Designing a minibinder for UPF0434 protein GX100_03340

The target is UPF0434 protein GX100_03340: MMINDGLLKILACPACHESVRVEGEKIVCTGCGRRYPIRDGIPIMLLDEAELPGEGPSGAAGASTDPDTETKVS

The starting binder is: SSLKDRAEDFIDRLEKFIKKALKSKDAKAAKREIERLLRDLRDLMKAAKKAKNGEEALELLQEEGLKKIVMAQNAVNDHEARAAASQ

Here is the predicted structure of the unmutated complex.
């Protein structure tokens, strides 16, 4: 698997322009921690494809999900 | 149309797109085109991996195609940065 020097030199975080590294099938910004997918060996470095660090269902604070959360029916 | 010919044509299209994206004012058109180019690159790489004599095409795509598709994406991201700065 050859992410060679030429490719590494042009890989930069599109959000903060810091350097990135390859981590498995992701490209991870060393500055902001955004992760960009590698699909079929192709780096997807578009701003709207980025996964923020710790990204997940971090919705509204507190009540886990909705204002009516914790109802046993839902 | 051999897979190598298709790969060479694709790389030429990438180069032309990069030049146009740097000049273009239409970010939506550029975004649509990069999505198409990403899909075409994926399809070409998959075809080259399956073909018995696709190694030359795959090597070209992995060396030049990946560099150019990254440059093309950078050009598209630059459009978004310019649009945001104009608010």
């Amino acid at each position: 698997m050859m992410i060679n020097d030429g490719l590494l030199k042009i890989l930069a975080c599109p959000a903060c322009h810091e350097s990135v590294r390859v981590e498995g099938e992701k490209i991870v910004c060393t500055g902001c921690g955004r992760r960009y997918p590698i699909r079929d060996g192709i780096p997807i470095m578009l701003l709207d494809e980025a996964e923020l660090p710790g990204e997940g269902p971090s919705g509204a604070a507190g009540a886990s999900t909705d204002p009516d959360t914790e109802t046993k029916v839902s | 149309s051999s897979l190598k010919d298709r790969a060479e044509d694709f790389i030429d299209r990438l180069e032309k797109f990069i030049k146009k994206a740097l000049k273009s004012k239409d970010a939506k058109a550029a975004k649509r085109e990069i999505e198409r180019l990403l899909r075409d690159l994926r399809d070409l790489m998959k075809a080259a991996k399956k073909a018995k004599n696709g190694e030359e095409a795959l090597e070209l795509l992995q060396e030049e195609g990946l560099k150019k598709i990254v440059m093309a994406q950078n050009a598209v991201n630059d459009h978004e940065a310019r649009a945001a700065a104009s608010q």

Nothing here has been measured: the structures and the effects on binding are all computed predictions.

Design 1. We begin with L41W and R42F in the binder's second helix, and Q73L and E80D in its third. L41, R42 and E80 touch the target's I42, D40 and L47, respectively. Q73 lies against the target's M45 and L46 and hydrogen-bonds to the backbone at P43 and M45. In this binder, the edits sharply reduce predicted binding, and no reliable complex emerges. Leucine cannot make those hydrogen bonds, which may be part of the reason.

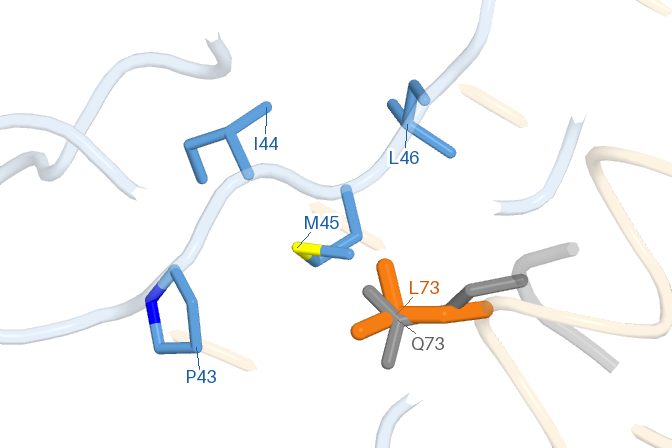
Q73L near the target's P43 to L46, with the old side chain gray, the new one orange and target residues blue. The close-ups each come from a single predicted structure, whose polar contacts are dashed; only those that persist from model to model count as bonds in the text.

Design 2. Still from the start, we try K31V, L41I and V76L. K31 forms a salt bridge with the target's D48, L41 touches its I42, and V76 has no lasting contact. With this variant, binding is expected to decrease relative to the running best. L76 reaches the target's L46, but V31 and I41 make no lasting contact, and R42 leaves the target's D40. The losses probably outweigh the gain.

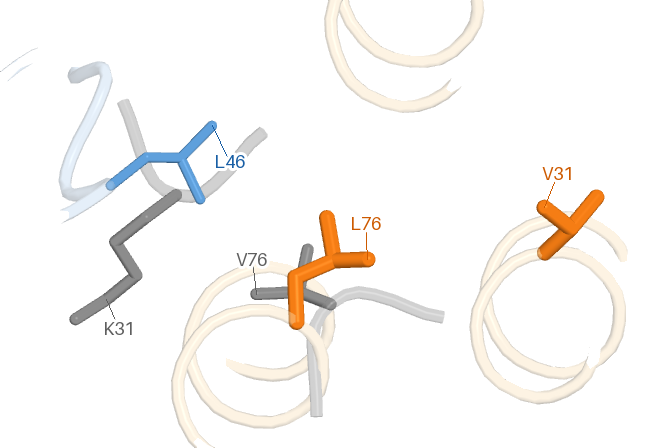
K31V and V76L near the target's L46, with the old binder laid onto the new pose.

Design 3. Next come K31F, L41Y and L66A. K31 pairs with the target's D48, L41 meets its I42, and L66, in the third helix, spans its L7 and I42. What follows for predicted binding is impairment. F31 finds the target's L46 and Y41 keeps I42, but the salt bridge is gone and the small A66 holds only L7. Thinner hydrophobic cover may contribute, since the binder's M45 also loses I42.

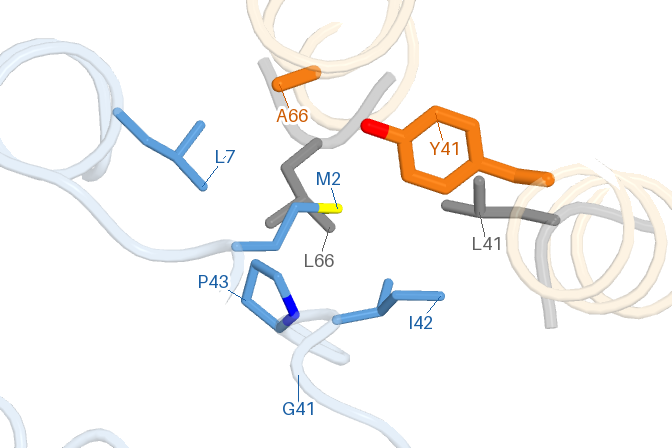
L66A and L41Y beside the target's M2, L7, I42 and P43.

Design 4. Now we place aromatic rings with L41F, R42Y and Q73F, where the old residues meet the target's I42, D40 and backbone around M45. For these edits, predicted binding is lower. The binder shifts: F41 and Y42 reach the target's M2, while the binder's L38, M45 and L66 lose their hold on I44 or I42. F73 rests along the target's I44 to L46 without hydrogen bonds. The added bulk may displace the helices.

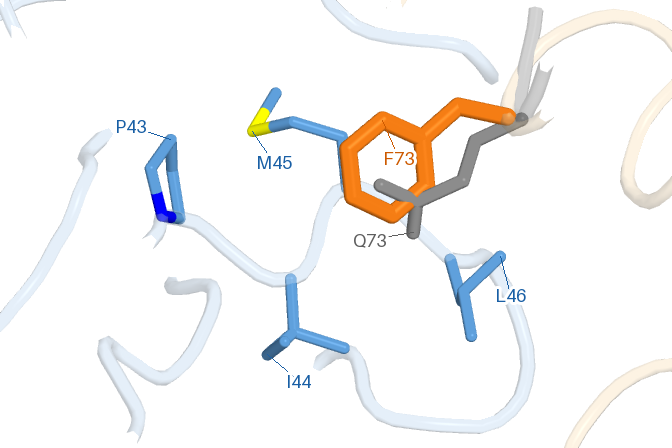
Q73F beside the target's P43 to L46.

Design 5. Take K31I, I69V and Q73L. K31 supplies the bridge to the target's D48, I69 grazes its I42, and Q73 bonds to its backbone. In terms of predicted binding, this is a large step backward from the running best. The binder has no dependable placement, perhaps because two polar anchors are removed together.

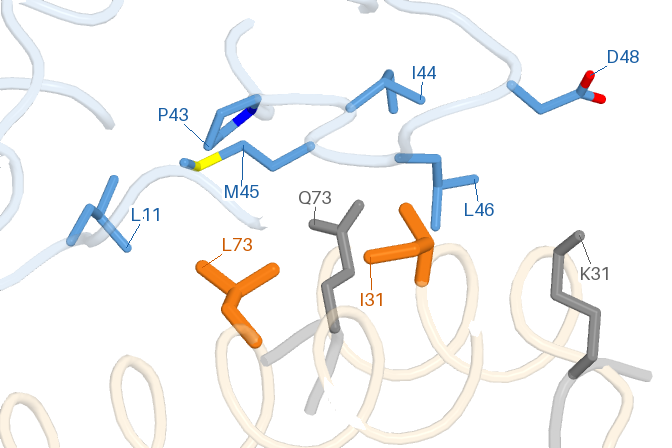
Q73L and K31I with the target's L11, P43 to L46, and D48.

Design 6. Here the edits are L41F, R42L, K49R and K67H. L41, R42 and K67 touch the target's I42, D40 and I10, while K49 has no regular partner. In this binder, the edits leave predicted binding about the same. F41 keeps the target's I42, L42 meets R39 and I42, and R49 forms a salt bridge with D40. H67 only brushes the target, and the binder's M45 loses I42, so gains and losses may cancel.

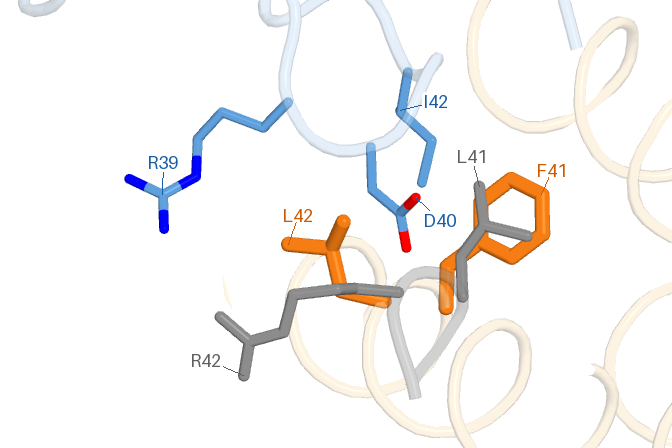
R42L and L41F beside the target's R39, D40 and I42.

Design 7. Consider R42E and E80Q, whose original residues rest against the target's D40 and L47. Binding is expected to stay roughly level with the running best. E42 touches the target's R39, D40 and I42, and Q80 skims L47 and D48. Placing an acid beside D40 should cost something, but the binder's K46 now bridges to that aspartate and may compensate.

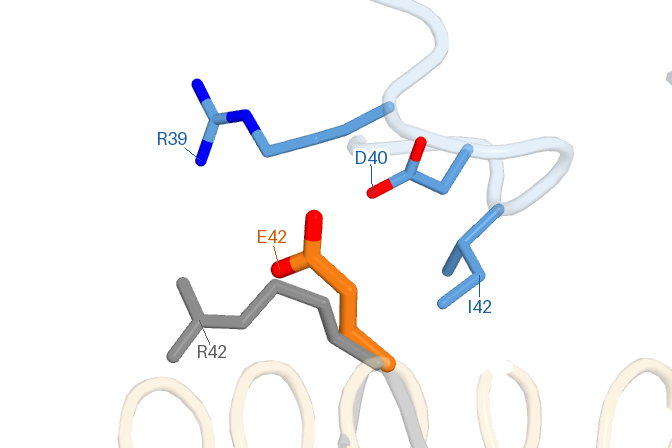
R42E beside the target's R39, D40 and I42.

Design 8. We change the binder by E8K, M45F, Q73E and D78E. The binder's M45 touches the target's I42, and Q73 bonds to the backbone at P43 and M45; E8 and D78 have no lasting contacts. What follows for predicted binding is enhancement, and this becomes the running best. F45 spans the target's M2 and I42. E73 gives up the P43 bond but keeps the one to M45 and lies along I44 to L46. The binder's L66, V76 and N77 add contacts with M2, L46 and L47, respectively. Broader hydrophobic contact is a plausible reason, though no single edit can take the credit.

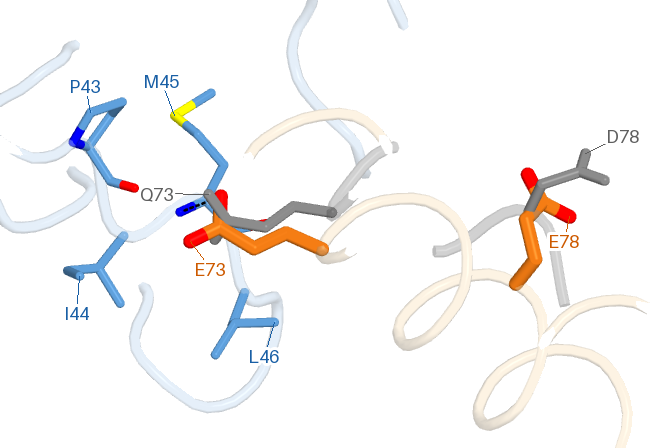
Q73E and D78E, with the target's P43 to L46.

Design 9. On that background we try I34M and H79Q. I34, in the second helix, just grazes the target's L46, and H79 has no regular partner. For this pair, predicted binding is higher, and both edits carry forward. M34 settles against L46, Q79 stays free, and the binder's N77 loses the target's P14. Methionine's longer, flexible chain may close a gap, although it is not tested alone.

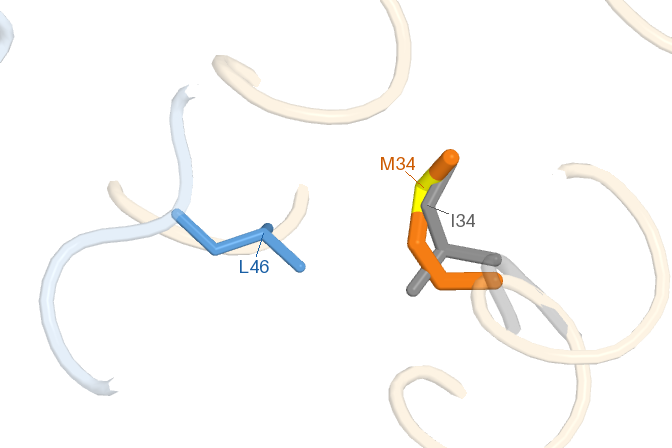
I34M beside the target's L46.

Design 10. Next are F45L, K49L and N74F. F45 covers the target's M2 and I42, K49 now touches M2, and N74 brushes P14. In terms of predicted binding, this is a step backward from the running best. L45 keeps only I42, L49 stays on M2, and F74 finds no lasting partner. Losing the ring may matter, but other binder residues gain contact with M2, so the contacts give no clear explanation.

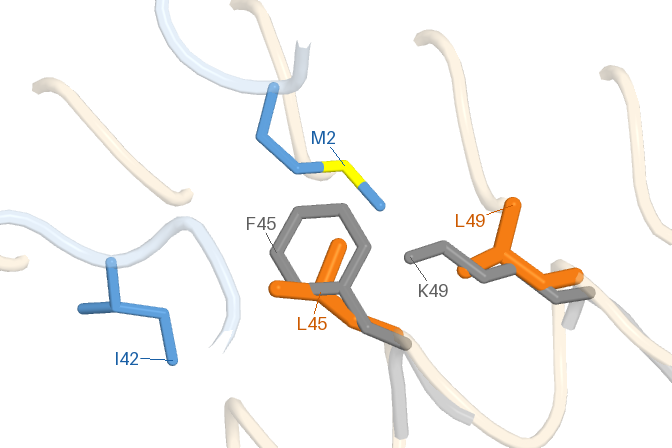
F45L and K49L beside the target's M2 and I42.

Design 11. We turn to K49E, E73T and E80F. K49 touches the target's M2, E73 bonds to its M45 backbone, and E80 now sits near the like-charged D48. In this binder, the edits greatly reduce predicted binding, leaving its position uncertain. Threonine may be too short to reach the backbone.

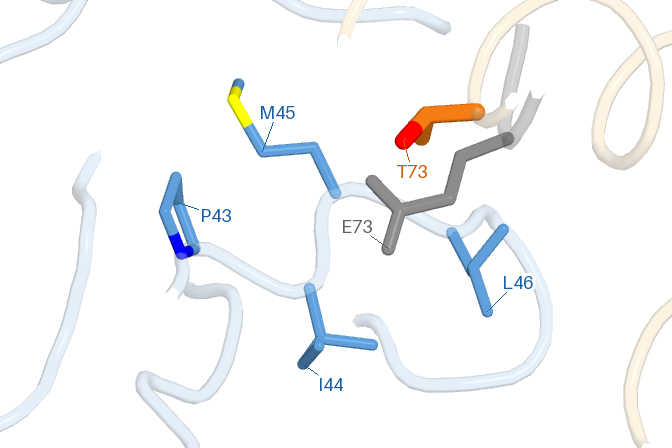
E73T beside the target's P43 to L46.

Design 12. Now take R42P, F45R and E73K, replacing residues that meet the target's D40, its M2 and I42, and its M45 backbone. Binding is expected to fall steeply relative to the running best. No trustworthy complex results, and each edit is suspect: proline disrupts helices, arginine brings charge to a hydrophobic patch, and lysine cannot accept a hydrogen bond.

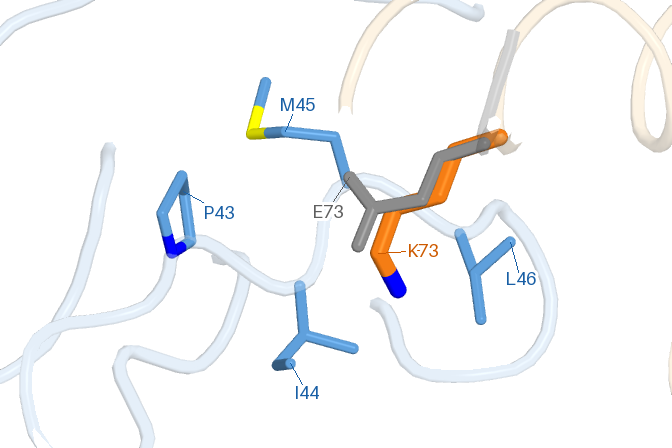
E73K by the target's P43 to L46, with the variant laid onto the earlier pose.

Design 13. The binder is changed by M34K, E73M, V76I and N77D. M34 and V76 touch the target's L46, E73 bonds to its M45 backbone, and N77 to the backbone at M45 and L47. What follows for predicted binding is severe impairment, with no well-defined docking. Methionine is a poor hydrogen-bond partner and aspartate lacks asparagine's donor group, so both backbone anchors may suffer.

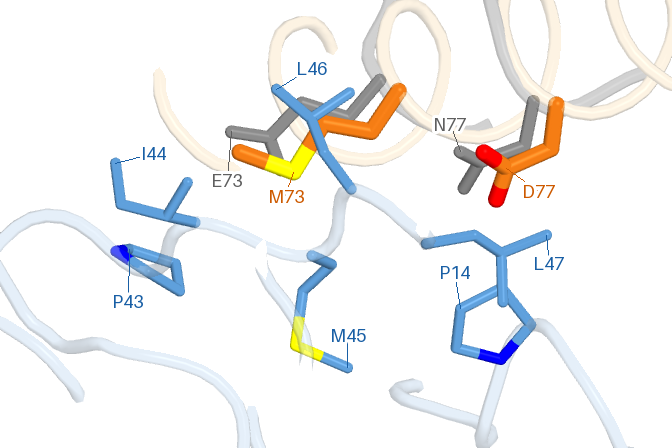
E73M and N77D by the target's P14 and P43 to L47, with the variant laid onto the earlier pose.

Design 14. Here we make L38F, F45Y, L66I and E80K. L38 touches the target's I44, F45 its M2 and I42, and L66 its M2, L7 and I42; E80 is near D48. For this set, predicted binding is lower. Yet F38 and I66 widen their contacts, Y45 bonds to the target's M1 backbone, and K80 bridges to D48. Y45 does lose I42, and M34 loses the target's L46, so extra contacts may not make up for a disturbed fit.

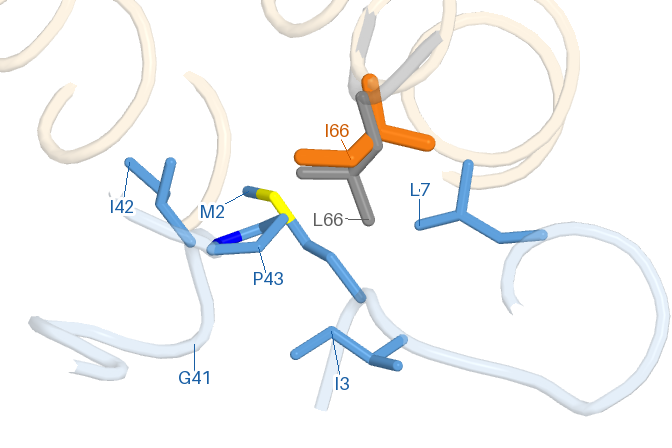
L66I among the target's M2, I3, L7, I42 and P43.

Design 15. Consider L41N, F45R and E63I. L41 and F45 both meet the target's I42, F45 also meets M2, and E63 skims N4. In terms of predicted binding, this is a major retreat from the running best. The complex cannot be placed reliably, probably because polar groups now face a hydrophobic patch.

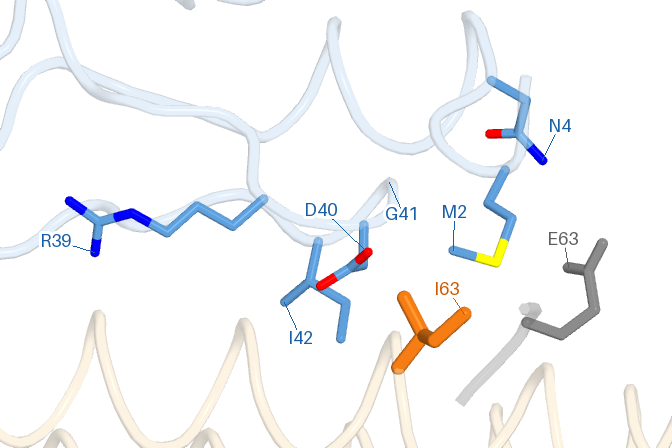
E63I with the target's M2, N4 and R39 to I42, the variant laid onto the earlier pose.

Design 16. We try L38I, R42M and E73D, at residues touching the target's I44, D40 and M45 backbone. In this binder, the edits strongly reduce predicted binding, and no dependable arrangement appears. Aspartate keeps the charge but is one carbon shorter, so reach may matter at position 73.

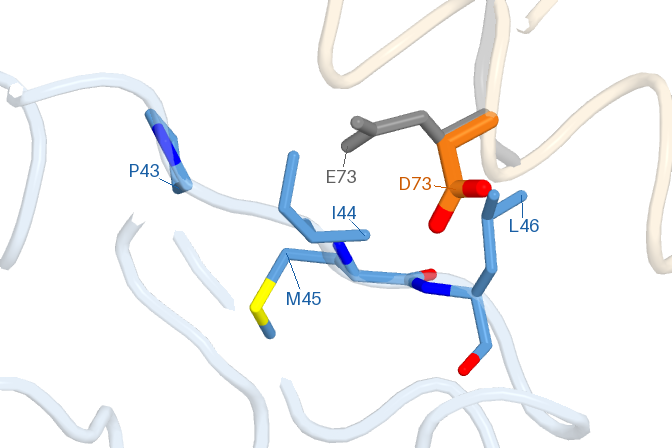
E73D by the target's P43 to L46, with the variant laid onto the earlier pose.

Design 17. Take L41M and E73K, where L41 touches the target's I42 and E73 bonds to its M45 backbone. Binding is expected to drop far below the running best. The binder's placement is unresolved. Since the other edit is chemically mild, the loss of a hydrogen-bond acceptor at 73 is the likelier cause.

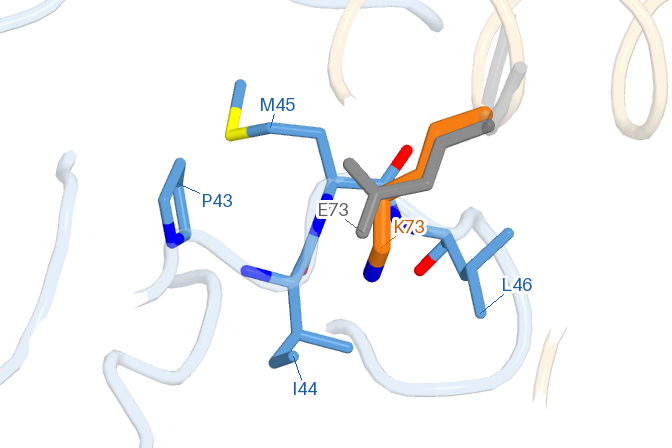
E73K by the target's P43 to L46, with the variant laid onto the earlier pose.

Design 18. The binder is changed by A30V, E35V and E80Q. A30 and E35, in the second helix, have no lasting target contact, and E80 sits near the target's D48. What follows for predicted binding is enhancement, and we keep all three edits. The valines stay off the target, Q80 lightly brushes D48, and the binder's Q62 gains the target's M2. Relief of charge repulsion may help, but E80Q is not isolated, and it brings no net gain alongside R42E in design 7.

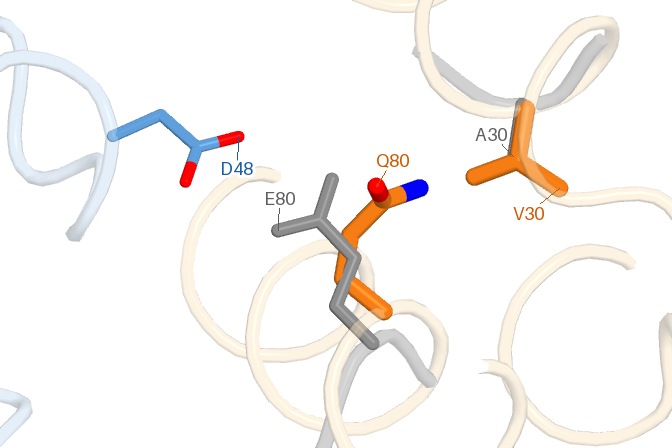
E80Q and A30V, with the target's D48.

Design 18 is the overall best, with a confidently modelled interface and much better predicted binding than the start. It carries E8K, A30V, I34M, E35V, M45F, Q73E, D78E, H79Q and E80Q.

Its sequence is: SSLKDRAKDFIDRLEKFIKKALKSKDAKAVKREMVRLLRDLRDLFKAAKKAKNGEEALELLQEEGLKKIVMAENAVNEQQARAAASQ

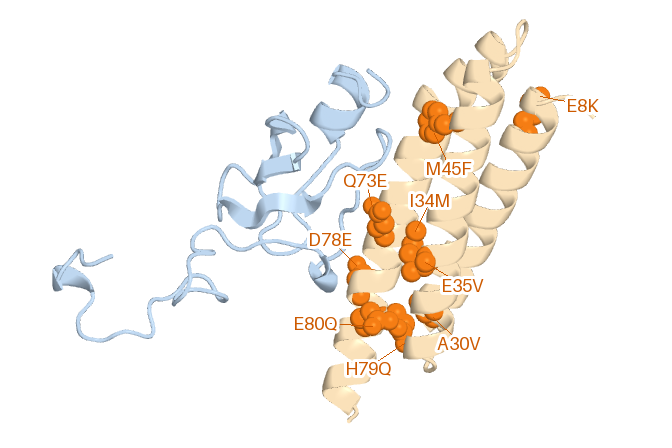
The final complex, with the target pale blue, the binder pale orange and side chains that differ from the start as orange spheres.

So what does this target want? The predictions favor polar anchors to its loop backbone around M45 and L47: glutamate or glutamine at binder position 73, and asparagine at 77. Every design with another residue at 73 fares worse, always in company with other edits, which suggests a need for a hydrogen-bond acceptor of the right length.

Around those anchors, the predictions favor hydrophobic side chains. The binder's M34 and V76 meet the target's L46, and L38 meets I44. L41, F45 and L66 cover the target's I42, the latter two extending to M2, and V70 meets L11 and P43. Near the target's D48, the favored combination is lysine at 31 and neutral glutamine at 80, while position 42 tolerates leucine or glutamate in the combinations tried.

The predictions argue against shortening, reversing the charge of or removing the polar group at 73, and against putting charge on the M2 and I42 patch. They also caution against giving up the K31 salt bridge or crowding several aromatic rings into the interface at once.